User: The target is a sensor histidine kinase from Actinomycetes, possibly just one domain: LRAPADALEPWPPERFEIAVDDLLDAHRSLGGTVELTRSGTPVTLSGEQANALQRALQEALSNARRHAPGAPVTATLAWHDDRVQLSVRNPLASARPAGAPGGGYGLIGMRERFESLPRGGSATVQDADGWFTLRAEAGLR

The starting binder, our first reference, is: MTRAERLLFAIFVAIIDDFAEEGPDAEDLAFIGRRFLEYWLEAGDERRKDSYAIRQRIREEWRAERRRRR

Predicted structure:
Amino acid sequence: LRAPADALEPWPPERFEIAVDDLLDAHRSLGGTVELTRSGTPVTLSGEQANALQRALQEALSNARRHAPGAPVTATLAWHDDRVQLSVRNPLASARPAGAPGGGYGLIGMRERFESLPRGGSATVQDADGWFTLRAEAGLR
Amino acid sequence: MTRAERLLFAIFVAIIDDFAEEGPDAEDLAFIGRRFLEYWLEAGDERRKDSYAIRQRIREEWRAERRRRR
């Protein structure tokens, strides 16, 4: 999903929740397994914040489909007073699908995207102990 | 857009993302999109079960098509 380069209007939480559900439904429609746990009270996000979080989830799900096909994905979306956090995890496959060179360009740029947000942010990815883990957060205050 | 239209669009975007590392141009995307729609409709009620096979079939055909165009 691509967003326009222009400044984006704020996203009410209902719009963001729909966008998240659409990504999960697309992943499932393509044969994937994903469970999302939500906590806290969603708030309105700036367009930049919403797009960064949406892209992070989208890239993590695509990474799972390309590099760990069939692996169950576990995601969390946690809303706090001062930040919102996204976590996406899947087990790593012992063999990688053919034709996946140069993977993760979206994941590589993600750190800079979150750090550039108006209220700050961060993103990390790890391949460790048999798991892929993405953690991203956007500051709210 | 309806819920069904949003879902189809989200699926199409997900497929484009899955192929993005291989550098599709606009003609490639049109090929991928036409084949996806054709096979998705062909699969009917078995879409979830057939989804991985559909993607691999499109990938193989697309790679063959790219070789022919070179």

Advisor: All structures and binding effects here are predicted by computation, not measured.

User: L7Q and A10I alter the binder's first helix, where Leu7 touches target Asp25 and Ala10 touches target Asp22. Does predicted binding improve on the reference?

Advisor: No, it declines sharply, and no reliable pose emerges. Isoleucine may crowd a spot suited to alanine, though glutamine could also be responsible.

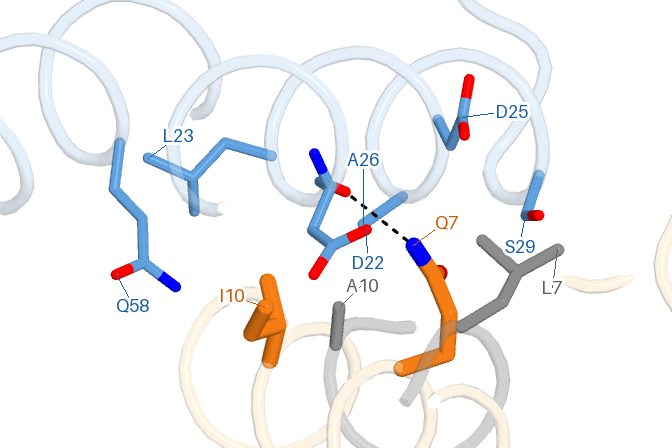
L7Q and A10I near target Asp22 and Asp25, with old side chains gray, new ones orange and target residues blue. Dashes in these pictures mark polar contacts in a single prediction; some don't hold up in repeat predictions, and the text doesn't count them.

User: Binder Arg6 touches target Ile18 and forms a salt bridge with Asp22, beside binder Ala10. Is R6E with A10P predicted to be neutral?

Advisor: No, it's highly detrimental, leaving the placement uncertain. Glutamate may repel target Asp22, and proline tends to break helices.

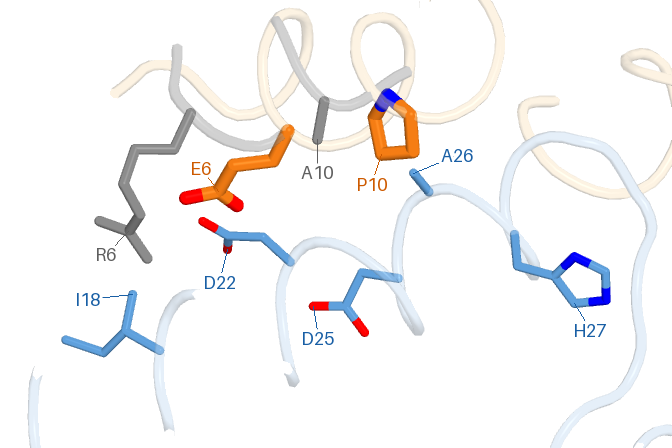
R6E and A10P near target Ile18 and Asp22.

User: R6E now comes with R55L in the third helix, where binder Arg55 hydrogen-bonds to target Leu30's backbone. What affinity change is expected?

Advisor: A large decrease, without a dependable pose. Charge reversal beside target Asp22 is again suspect, but leucine also cannot supply that hydrogen bond.

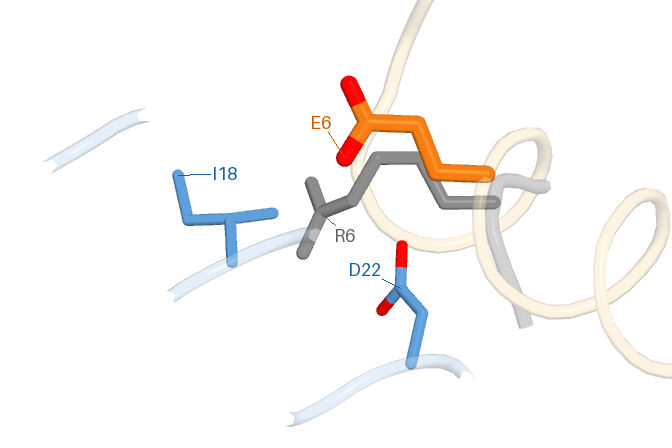
R6E near target Ile18 and Asp22.

User: Binder Glu21 pairs with target Arg66 and hydrogen-bonds to Gly104's backbone. Binder Arg48 touches target Ser29 and bonds to Arg28's backbone. Is weaker binding predicted after E21F and R48E?

Advisor: No, much tighter binding is predicted, so this mutant becomes the reference. Phe21 lies against target Arg66, while Glu48 only grazes Ser29. Binder Ser51 shifts from target Leu30 to Ser29, and binder Tyr52 reaches Leu30 as Ile11 leaves it. The third helix may sit better, but these contacts don't clearly explain the gain.

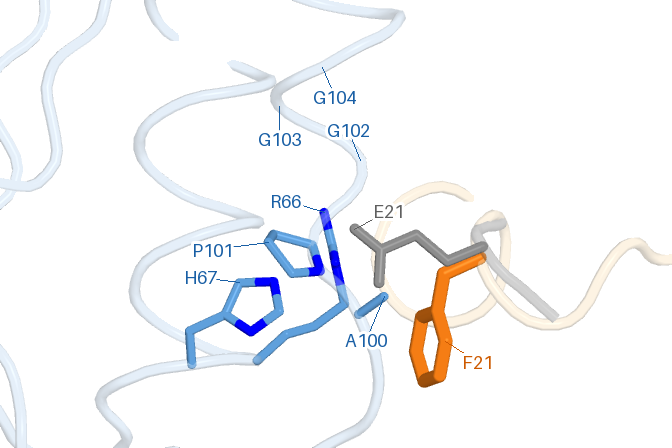
E21F near target Arg66 and Gly104.

User: R6Y replaces the partner of target Asp22, and I15W an isoleucine touching target Leu30. Does modelled binding improve?

Advisor: No, it falls steeply, with no convincing complex. Tyrosine forfeits the salt bridge, and tryptophan may be too bulky.

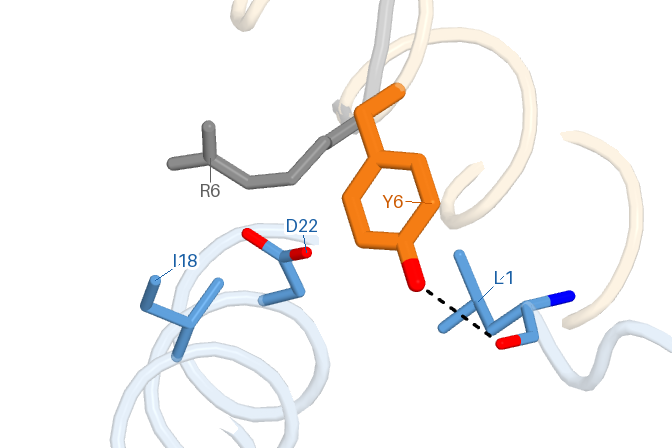
R6Y near target Ile18 and Asp22.

User: Is R6W with S51D predicted to be neutral? Binder Arg6 pairs with target Asp22, and binder Ser51 contacts target Ser29.

Advisor: No, it's very damaging, and the pose is unresolved. Losing the salt bridge or pressing a charge against the target's helix could each contribute.

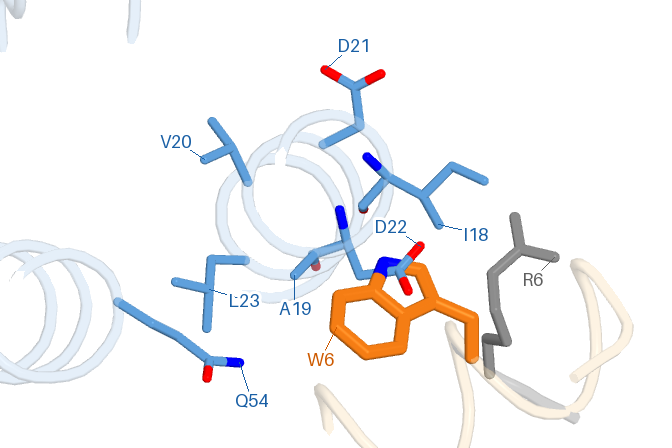
R6W near target Ile18 and Asp22.

User: Binder Ala10 touches target Asp22, while binder Asp17 pairs with target Arg55 and hydrogen-bonds to Gln58 and, through backbone, Ser62. What is expected from A10L with D17V?

Advisor: A large affinity loss, with no trustworthy pose. Leucine may overfill position 10, and branched valine suits helices poorly.

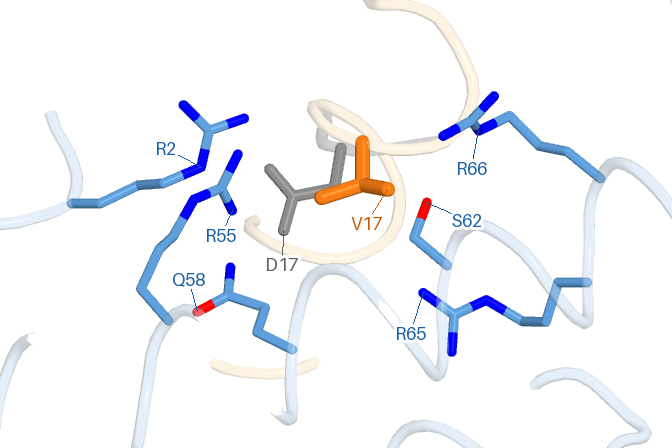
D17V near target Arg55, Gln58 and Ser62.

User: Binder Asp18 hydrogen-bonds to target Ser62 and pairs with Arg65, while binder Phe21 rests on target Arg66. Do D18E and F21E weaken predicted binding?

Advisor: Yes, greatly. Glu18 and Glu21 form salt bridges with target Arg65 and Arg66 respectively, but the Ser62 bond disappears and contacts around target Leu30 rearrange. Aspartate's shorter reach may matter at position 18.

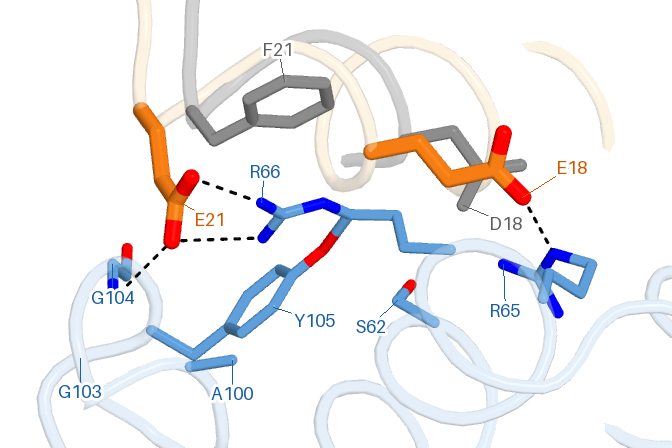
D18E and F21E near target Ser62, Arg65 and Arg66.

User: Binder Ala14 brushes target Ala26, Leu30 and Arg65, and binder Tyr52 contacts Leu30. Do A14I and Y52E improve predicted binding?

Advisor: No, it drops heavily, and no pose is credible. Isoleucine may not fit, and glutamate is a poor partner for leucine.

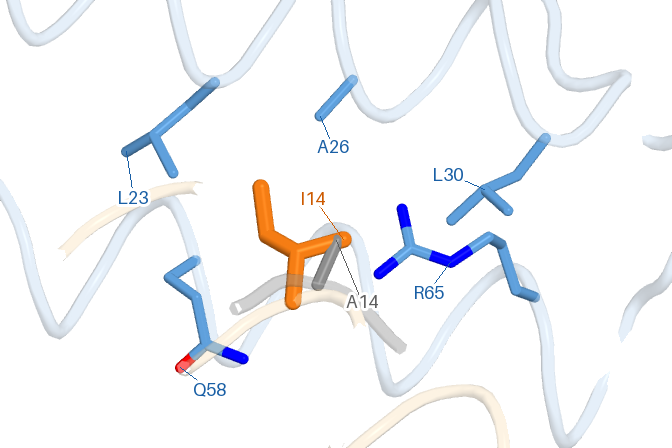
A14I near target Ala26, Leu30 and Arg65.

User: Binder Phe21 lies on target Arg66, and binder Ser51 on target Ser29. Is F21E with S51A neutral in the predictions?

Advisor: No, it's beneficial, and this becomes the reference. Glu21 regains its salt bridge to target Arg66 and hydrogen-bonds to His67. Ala51 touches target Ser29 and Leu30, perhaps suiting that nonpolar spot, though binder Asp17 loses its pairing with target Arg55. Since F21E appears in both, the earlier loss with D18E more likely reflects Glu18.

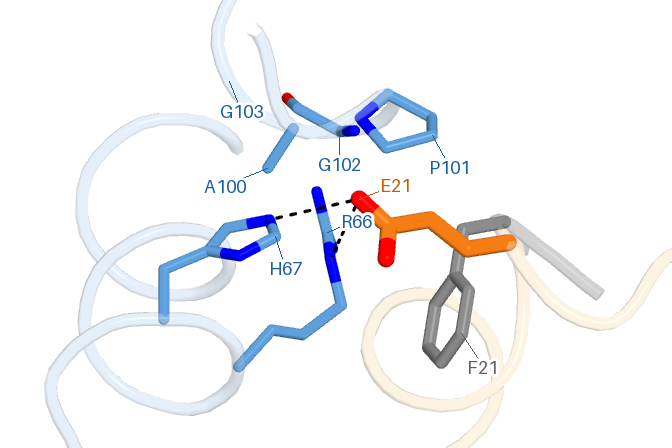
F21E near target Arg66 and His67.

User: Binder Tyr52 and Arg55 both touch target Leu30. Tyr52 also shares a backbone bond with target Ser29, and Arg55 sits near target Arg65. How should Y52N with R55H change affinity?

Advisor: A decrease is predicted. The Leu30 contacts and backbone bond persist, and the like-charge pairing goes, so the contacts offer no clear explanation.

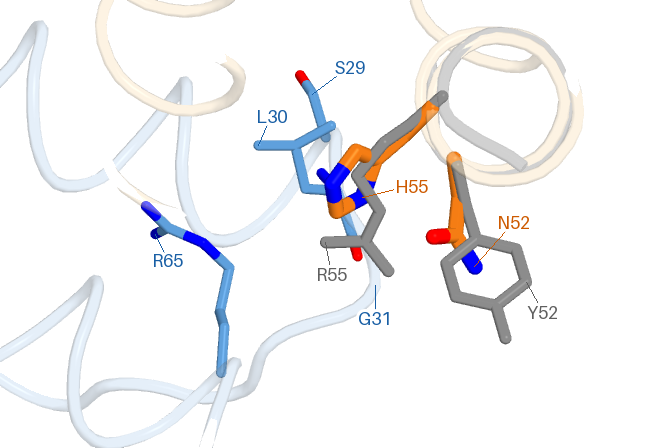
Y52N and R55H near target Ser29, Leu30 and Arg65.

User: Binder Ala14 skims target Ala26, Leu30 and Arg65, and binder Glu21 engages target Arg66 and His67. Is looser binding expected after A14R and E21V?

Advisor: Yes, far looser, with no settled pose. Arginine may crowd the site and repel target Arg65. Valine loses a salt bridge, although the phenylalanine mutant managed without it.

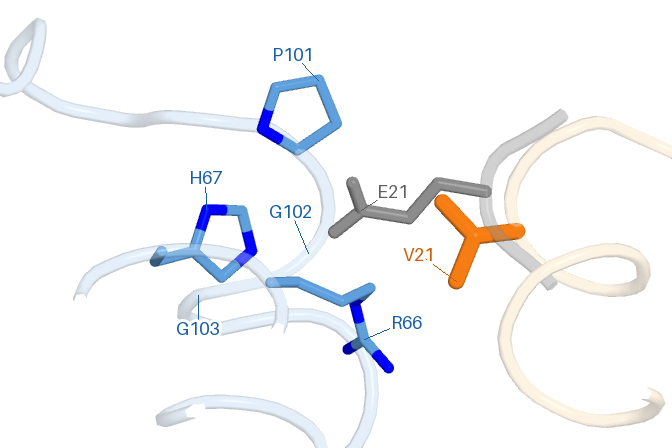
E21V near target Arg66 and His67.

User: Binder Val13 grazes target Gln58. Binder Asp17 hydrogen-bonds to Gln58 and makes backbone bonds with target Ser62 and Arg66. Do V13D and D17A improve modelled binding?

Advisor: Yes, making this the reference. Asp13 still hardly meets target Gln58. Ala17 loses the Gln58 hydrogen bond but keeps the contact and both backbone bonds, and binder Ala14 gains a backbone bond to target Arg65. Alanine may let the helix settle closer, though neither mutation is tested alone.

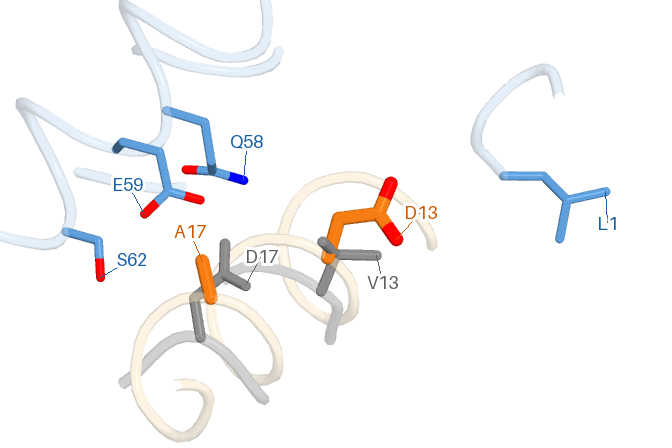
V13D and D17A near target Gln58 and Ser62.

User: Binder Phe9 has no lasting target contact, while binder Arg55 touches target Leu30 near Arg65. Are F9I and R55M predicted to be neutral?

Advisor: No, they're strongly detrimental. Met55 keeps the Leu30 contact and binder Tyr52 gains contacts, but binder Asp18 fits less closely against target Arg65. Ile9 makes no steady contact either, and the size of the loss is unexplained.

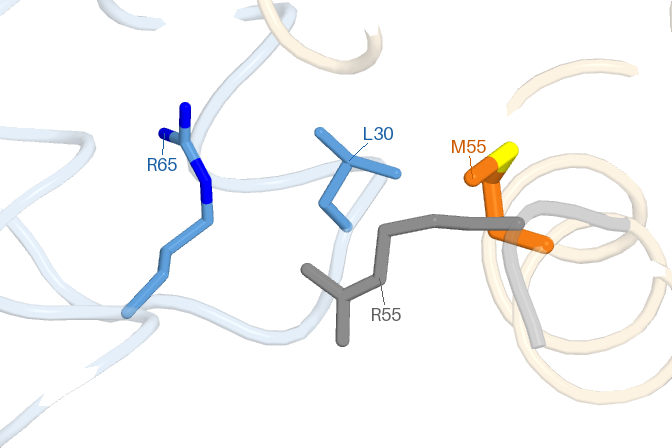
R55M near target Leu30 and Arg65.

User: Binder Arg6 contacts target Ile18 and Asp22, and binder Asp13 brushes target Gln58. What affinity change is expected for R6N with D13L?

Advisor: A decrease. Asn6 scarcely reaches either partner, and Leu13 remains marginal. The missing salt bridge is the likelier cause.

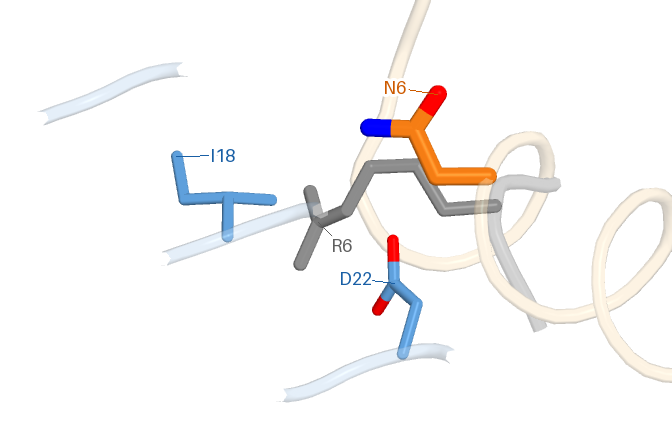
R6N near target Ile18 and Asp22.

User: Binder Ala14 makes a backbone bond to target Arg65, and binder Asp18 holds target Ser62 and Arg65. Will A14G and D18N loosen predicted binding?

Advisor: Yes, severely, leaving the pose in doubt. Glycine may destabilize the helix, and asparagine lacks the charge to pair with target Arg65.

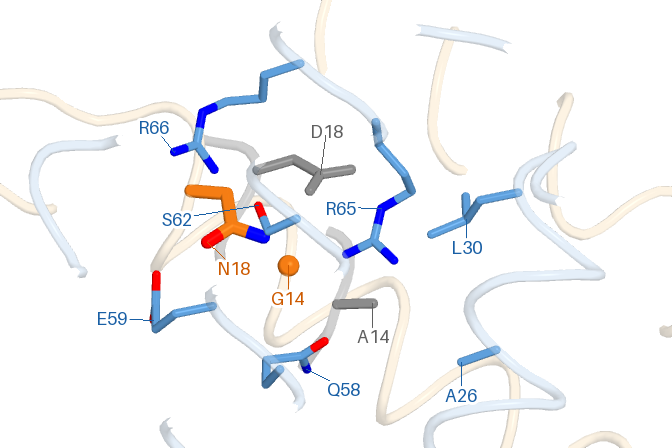
A14G and D18N near target Ser62 and Arg65.

User: Binder Leu7 touches target Asp25, and binder Ile11 touches target Ala26 and Ser29. Is L7E with I11L predicted to bind better?

Advisor: No, much worse, with no reliable placement. Glutamate may repel target Asp25, and leucine may fit differently from isoleucine.

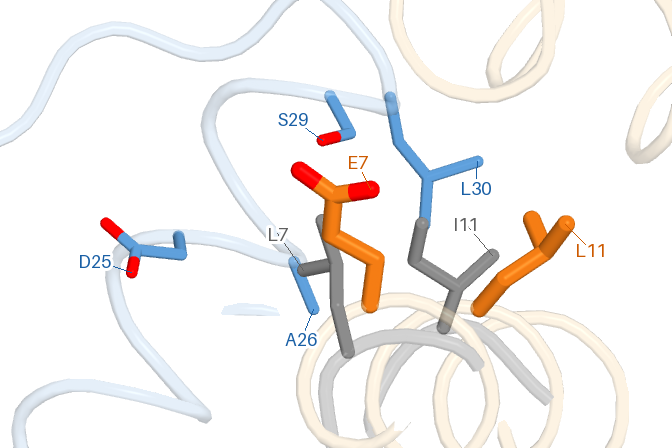
L7E and I11L near target Asp25, Ala26 and Ser29.

User: Binder Arg3 forms a salt bridge with target Asp25, and binder Ala51 contacts target Ser29. Is R3D with A51V neutral for predicted binding?

Advisor: No, it's very harmful, and the complex is poorly defined. Aspartate probably repels target Asp25, while valine may crowd Ser29.

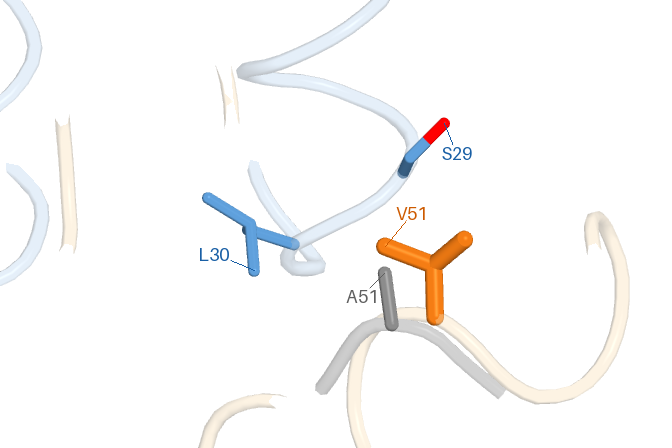
A51V near target Ser29 and Leu30.

User: Which design is best overall?

Advisor: The one carrying V13D, D17A, R48E and S51A, with a confidently modelled interface and far better predicted binding than the start: MTRAERLLFAIFDAIIADFAEEGPDAEDLAFIGRRFLEYWLEAGDEREKDAYAIRQRIREEWRAERRRRR

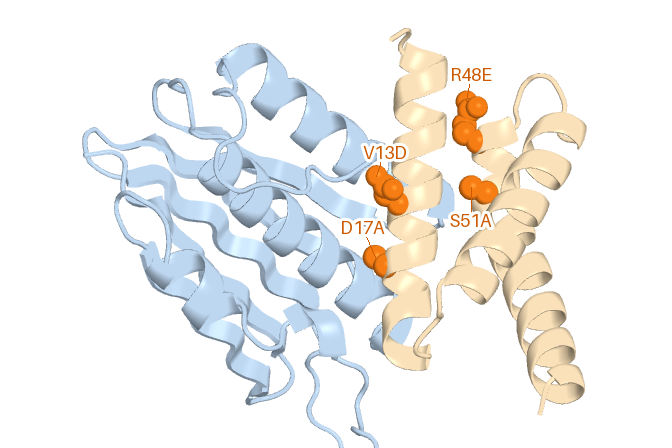
The final complex, with the target pale blue, the binder pale orange and changed side chains as orange spheres.

User: What does this target want from a binder?

Advisor: The predictions favor a first helix with matched charges: Arg3 and Arg6 facing target Asp25 and Asp22, and Asp18 facing target Ser62 and Arg65. At binder position 21, glutamate pairs with target Arg66, though phenylalanine also appears workable. Between these, they favor alanine at binder positions 10, 14 and 17, with nonpolar Leu7, Ile11 and Ile15 against the target's helix from Asp25 to Leu30. On the binder's third helix, small Ala51 alongside Tyr52 and Arg55 covers target Ser29 and Leu30.

The predictions disfavor acids facing target Asp22 or Asp25, replacing binder Arg6, Asp18 or Arg55, and putting bulk, proline or glycine in place of the close-fitting alanines. Because the mutations come in pairs, each single-position preference remains an inference.